Designing a minibinder for an actinomycete carrier domain

A phenylalanine on one of the target's helices marks this site, with leucines, isoleucines, methionines and a few acidic residues around it. The target is a carrier domain-containing protein from Actinomycetes, and the binder is a 63-residue helical miniprotein. All structures and binding effects here come from computation, not from experiments.

Target sequence: MWSHGGRRENGVPESNVLDEVVRLIVEVVGEDVLVGIEITPATTFSDDLGLESIEFVALADRLRERYGDKVDLVAFLGEMDIDQIMAMTVGRLVDHIEARPVVSTG

Starting binder: PPSEKTKLAVIKFLSLFYKDNPEFRAVLEKLKRGEISPKEAIRRLKEVLKDAPPEILEALEKA

Backbone model:
Amino acid sequence: MWSHGGRRENGVPESNVLDEVVRLIVEVVGEDVLVGIEITPATTFSDDLGLESIEFVALADRLRERYGDKVDLVAFLGEMDIDQIMAMTVGRLVDHIEARPVVSTG
Amino acid sequence: PPSEKTKLAVIKFLSLFYKDNPEFRAVLEKLKRGEISPKEAIRRLKEVLKDAPPEILEALEKA
Repeated sequence: MWSHGGRRENGVPESNVLDEVVRLIVEVVGEDVLVGIEITPATTFSDDLGLESIEFVALADRLRERYGDKVDLVAFLGEMDIDQIMAMTVGRLVDHIEARPVVSTG
Repeated sequence: PPSEKTKLAVIKFLSLFYKDNPEFRAVLEKLKRGEISPKEAIRRLKEVLKDAPPEILEALEKA
């Protein structure tokens, strides 16, 4: 079954921030809890995932391990008002990480 | 000392998890209306959320 864009299979998979965020969410929440739930950029952390605080912190810690200073939750939360945060999506977090410069992070 | 910006970020973080808690919502509504400061909101939330998991309690203490 071919559902990806299928480029090269050997060597070095290109890890997208979205793919990593989704994989880490599954890891911290558990596959059993997510049965019947597809995680997309439109998926909300609160209403769709019901993410608990310990799970969000674990996710943030793992993202910080992977992406370093690109993960800045204080700045990220500061860009949104409370209503936007209550409706925050996986895609919003991904966009924050991707928007930070890669080459200038030393 | 933690900035007002940092205090607001902590309150926003909490809203992900406690938006349906009536006591949290009461504090949040007063803050939105400008009736209390972010500093006062944090003080009240320490009491409202005194039984919260350790990561929540630590965030409130550091704010």

At the outset, the binder's first helix lays F13, L16 and F17 against target F56, while its second and fourth helices touch the edges of the site. Every mutation is in the binder, and each mutant is built from and compared with the running best, initially the starting design.

1. Q: Would you keep the K12P/E55I mutant or drop it? A: Drop it; predicted binding suffers greatly, and no reliable pose emerges. Binder K12 hydrogen-bonds to the backbone of target L77 and M80, and binder E55 to target S53 and the I54 backbone. Neither replacement side chain can make these bonds, and proline may also distort the first helix.

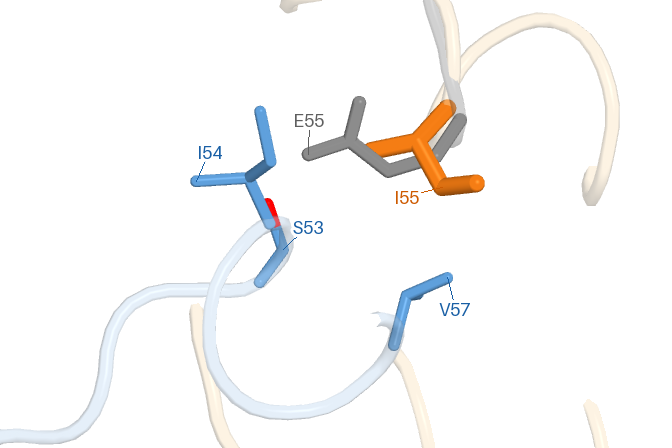
E55I overlaid on the earlier pose near target S53, I54 and V57, with the old side chain gray, the new one orange and target residues blue. Dashes in these pictures mark polar contacts in a single prediction; some don't hold up in repeat predictions, and the text doesn't count them.

2. Q: Is A9L likely to make the binder stickier toward the target? A: No, likely about unchanged. In the first helix, alanine touches target V74, whereas leucine rests on target L77, as binder F13 now does too. Binder E55 meanwhile loses its hydrogen bonds, so gains and losses may cancel. The starting design remains the running best.

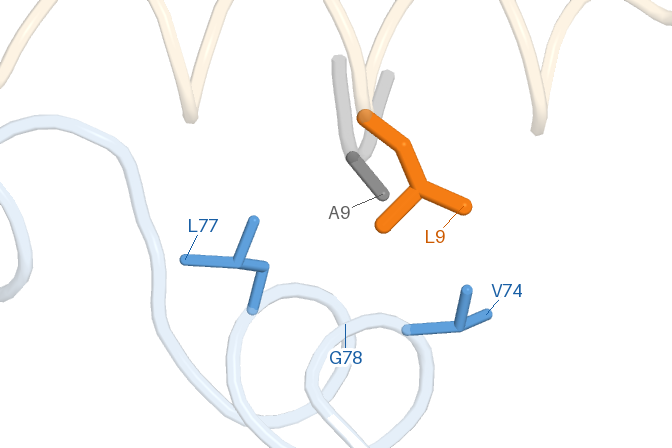
A9L beside target V74, L77 and G78.

3. Q: Is the predicted effect of L28E/P53V/E55D on affinity positive, negative, or null? A: Strongly negative, with no dependable pose. Binder L28, in the second helix, covers target I82, where a charge would probably be unwelcome. Aspartate shortens the reach of position 55, and the binder's loop residue P53 only grazes target S53. The blame cannot be divided.

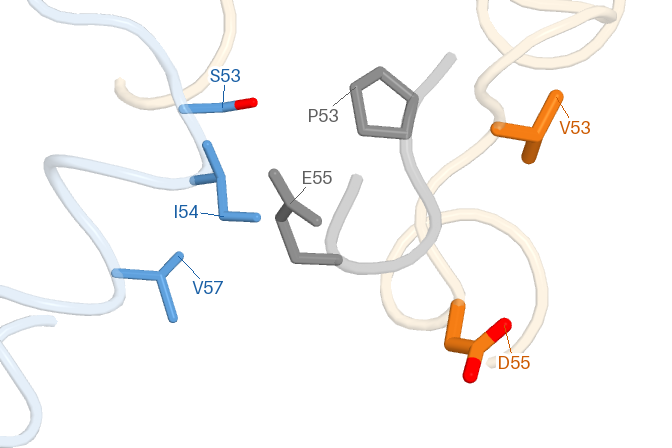
E55D and P53V overlaid on the earlier pose near target S53, I54 and V57.

4. Q: After K12D/K19H/E55F, should the binder hold the target more or less avidly? A: Far less avidly, the model suggests, and its placement is uncertain. Three polar links are at stake together: binder K12 to the target backbone, binder K19 to target D47, and binder E55 to target S53. Mostly neutral histidine would be a poor substitute in the D47 salt bridge.

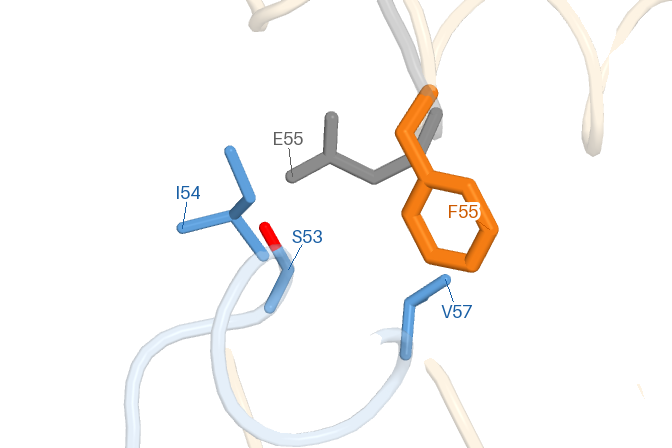
E55F overlaid on the earlier pose near target S53, I54 and V57.

5. Q: Does K19R/K32R/P53Y deserve keeping? A: No; predicted binding falls sharply and no clear pose forms. Binder K19 and K32 pair with target D47 and D83, and arginine preserves both charges. Its different shape, or the bulky tyrosine replacing the binder's loop proline, could be responsible, but the old contacts do not settle it.

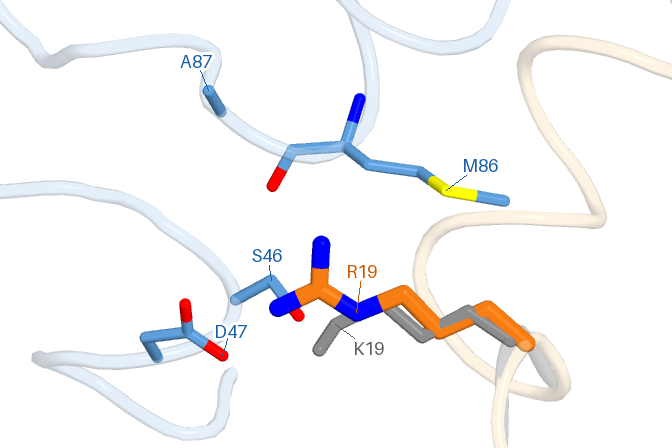
K19R overlaid on the earlier pose near target S46, D47, M86 and A87.

6. Q: Is F17I/P53Y likely to make a stickier binder? A: No, likely much less sticky, with no trustworthy pose. Binder F17 spreads its ring across target L51, E52, S53 and F56, a surface that the smaller isoleucine probably cannot cover. P53Y also appears in the previous mutant, however, and may share the blame.

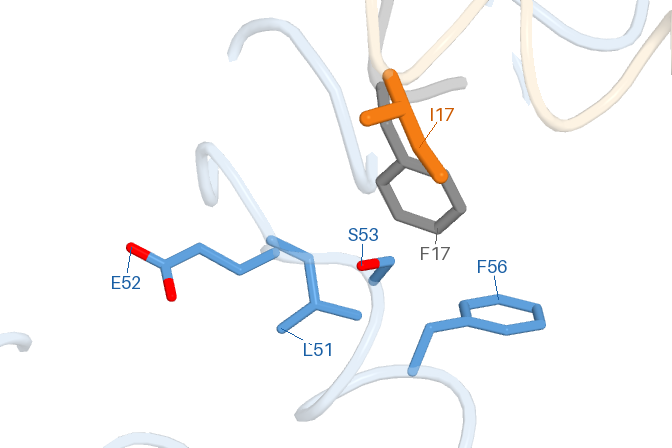
F17I overlaid on the earlier pose near target L51, E52, S53 and F56.

7. Q: What is the computed effect of A9E/K19S on affinity? A: Negative, and the pose is uncertain. Glutamate brings a charge to where binder A9 meets the nonpolar target V74. Serine lacks the length and charge with which binder K19 reaches target D47 and M86. Either change could hurt.

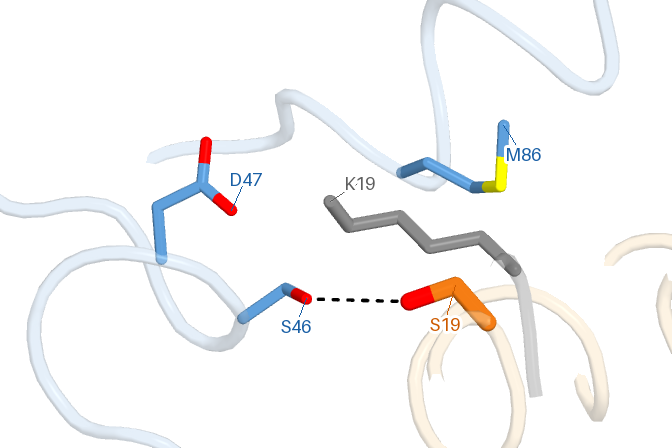
K19S beside target S46, D47 and M86.

8. Q: After E55I alone, is the modelled binding more or less avid? A: Less avid, it seems, with no settled pose. Isoleucine could suit target I54 and V57, but it cannot reproduce the glutamate's hydrogen bonds to target S53 and the I54 backbone. This edge of the site may need a polar partner.

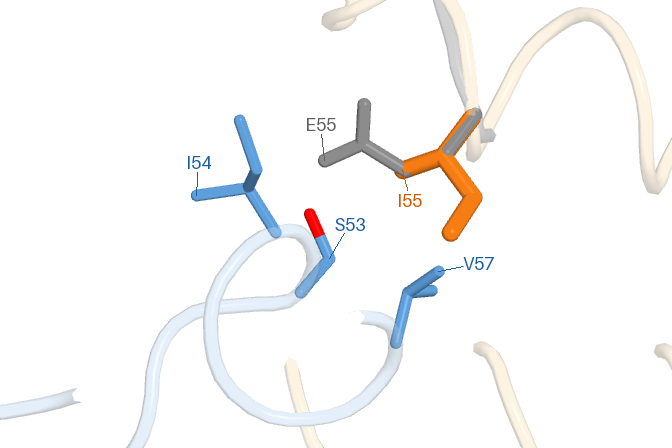
E55I overlaid on the earlier pose near target S53, I54 and V57.

9. Q: Would you keep S15A/D20R or drop it? A: Keep it; predicted binding improves, and this becomes the running best. Binder A15 touches target M86 as serine did, but is nonpolar and favors a helix. Binder D20 has no steady contact, whereas R20 forms a salt bridge with target D47, plausibly turning repulsion into attraction. Binder K19 also gains a hydrogen bond to the target M86 backbone. Neither mutation is tested separately.

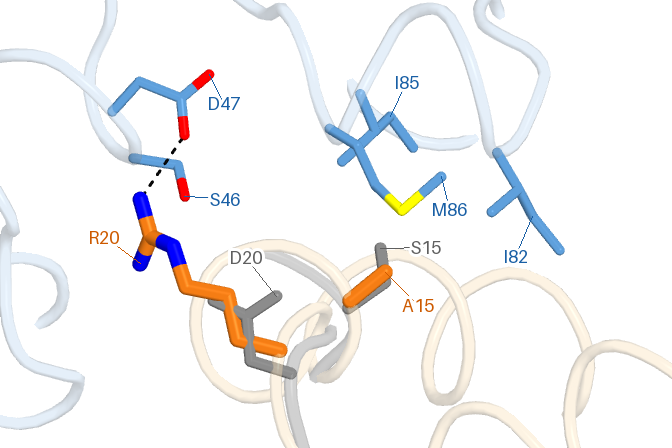
S15A and D20R beside target S46, D47, I82, I85 and M86.

10. Q: Is A9L/E55I/I56E likely to make the binder stickier? A: Yes, likely much stickier, and all three carry forward. Binder L9 spans target V74 and L77, and binder I55 lies against target S53, I54 and V57. Binder E56 hydrogen-bonds to target S53, which the old isoleucine merely touched. On the starting design, A9L alone is predicted to be neutral and E55I harmful. A reasonable inference is that E56 takes over the polar role, freeing position 55 to be hydrophobic.

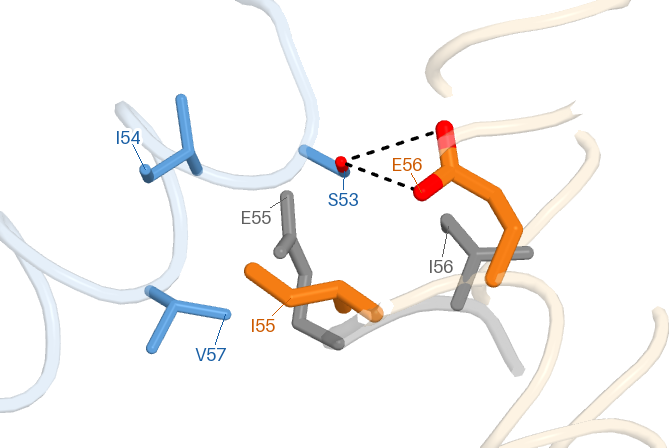
E55I and I56E beside target S53, I54 and V57.

11. Q: Is the predicted effect of K32G/E56D positive, negative, or null? A: Strongly negative, leaving no credible pose. Glycine removes the salt bridge from binder K32 to target D83 and may loosen the second helix. Aspartate keeps the charge of binder E56 but could fall short of target S53.

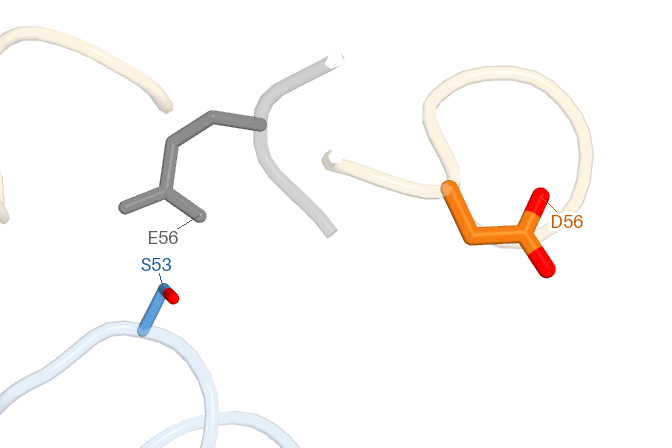
E56D overlaid on the earlier pose near target S53.

12. Q: After L16V/I55L/E56R, do you expect more or less avid binding? A: Far less avid, by prediction, and the pose is unresolved. Binder L16 nestles among target F56, I85 and M88, with its backbone hydrogen-bonded to target S46, so the shorter valine may leave a gap. The other mutations reshape the contact with target I54 and V57 and reverse the charge facing target S53.

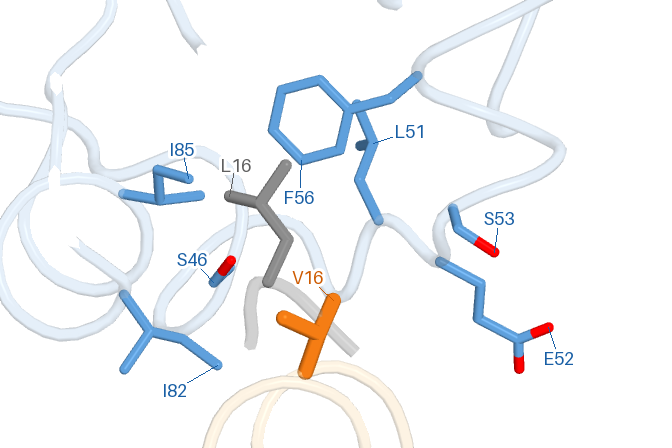
L16V beside target S46, L51, E52, S53, F56, I82 and I85.

13. Q: Would you keep K19Y or drop it? A: Drop it; predicted binding suffers badly. Tyrosine still touches target S46 and M86, but the salt bridge to target D47 becomes a hydrogen bond, and the bond to the M86 backbone disappears. Binder A15 and L28 also lose hold of target M86. This loop position seems to prefer a slender, positive side chain.

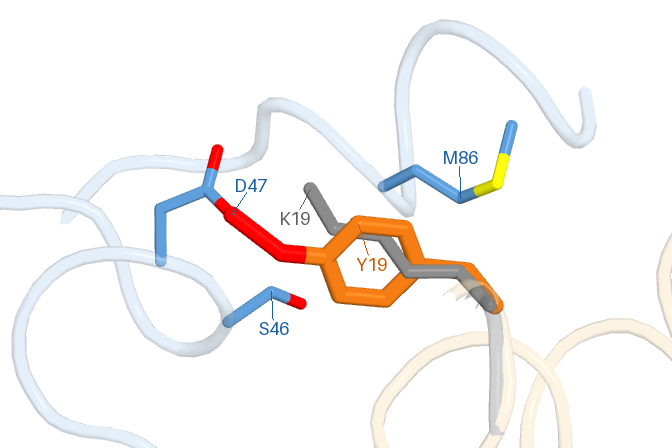
K19Y beside target S46, D47 and M86.

14. Q: Is A15L likely to add stickiness? A: No, the binder is likely far less sticky and cannot be placed reliably. Binder A15 already sits against target M86. Serine and alanine both fit there, so leucine probably crowds the contact, even though its chemistry suits methionine.

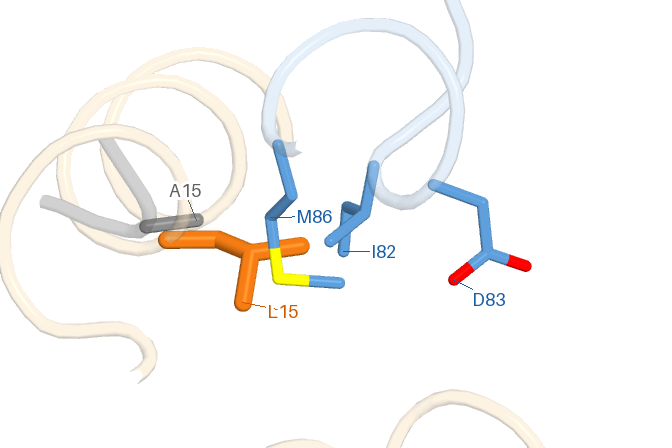
A15L overlaid on the earlier pose near target I82, D83 and M86.

15. Q: Which way does F13I/E56R move computed affinity? A: Steeply down, with no convincing pose. Binder F13 rests on target F56 and V57, and isoleucine gives up that aromatic pairing. Arginine again displaces the glutamate that bonds to target S53, so the loss cannot be pinned on either.

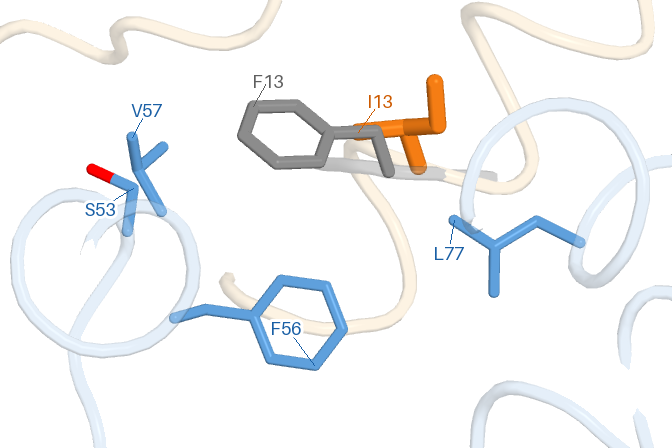
F13I beside target S53, F56, V57 and L77.

16. Q: After K12G, is the binder predicted to bind more or less avidly? A: More avidly, it seems, making this the running best. Lysine's hydrogen bonds to the backbone of target L77, G78 and M80 vanish, as does binder K19's bond to the target M86 backbone. Glycine only brushes target I82 and I85, but binder I11 now settles on I82. Removing bulk may allow a closer fit, though the contacts explain the gain only in part.

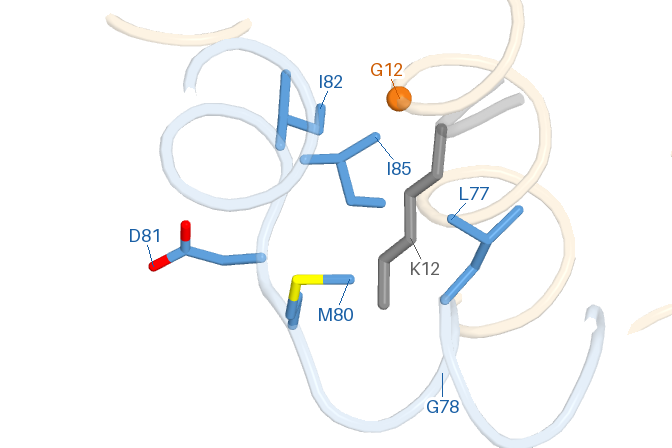
K12G beside target L77, G78, M80, D81, I82 and I85.

17. Q: Would you keep I11M/E56H or drop it? A: Drop it; predicted binding weakens greatly and the pose becomes doubtful. Flexible methionine may fit target I82 less snugly than binder I11 does, and histidine may not reproduce the bond from binder E56 to target S53. Their separate effects are unknown.

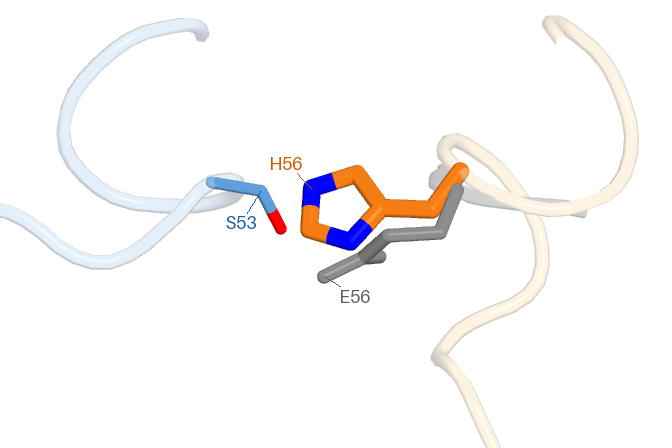
E56H overlaid on the earlier pose near target S53.

The best design overall is mutant 16, which carries A9L/K12G/S15A/D20R/E55I/I56E. It is predicted to bind far better than the starting design, with a confidently modelled interface.

Final binder: PPSEKTKLLVIGFLALFYKRNPEFRAVLEKLKRGEISPKEAIRRLKEVLKDAPPIELEALEKA

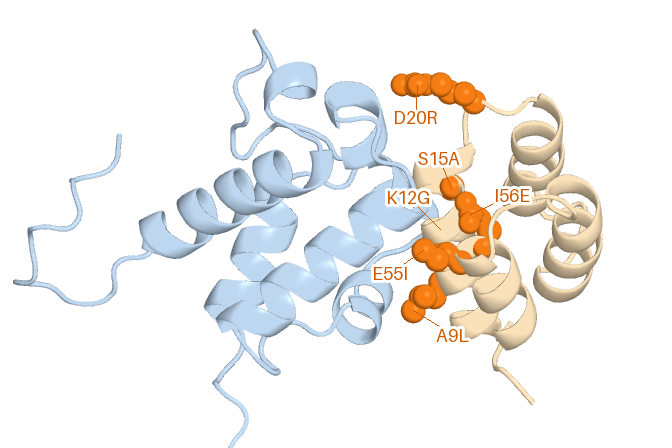
The final complex, with the target pale blue, the binder pale orange and the side chains that differ from the start shown as orange spheres.

The predictions favor a hydrophobic center, with binder F13, L16 and F17 gathered around target F56. Nonpolar side chains extend it: binder L9 on target V74 and L77, binder I11 and L28 on target I82, and binder I55 on target I54 and V57. Small residues suit binder positions 12 and 15. At the rim, the models favor positive charges, with binder K19 and R20 facing target D47 and binder K32 facing target D83, plus a glutamate to hydrogen-bond with target S53.

The clearest things to avoid, each predicted to hurt on its own, are leucine at binder position 15, tyrosine at 19, and isoleucine at 55 without the accompanying changes. Shrinking the central hydrophobic residues or replacing binder E56 also looks unfavorable, though that evidence comes only from combined mutations.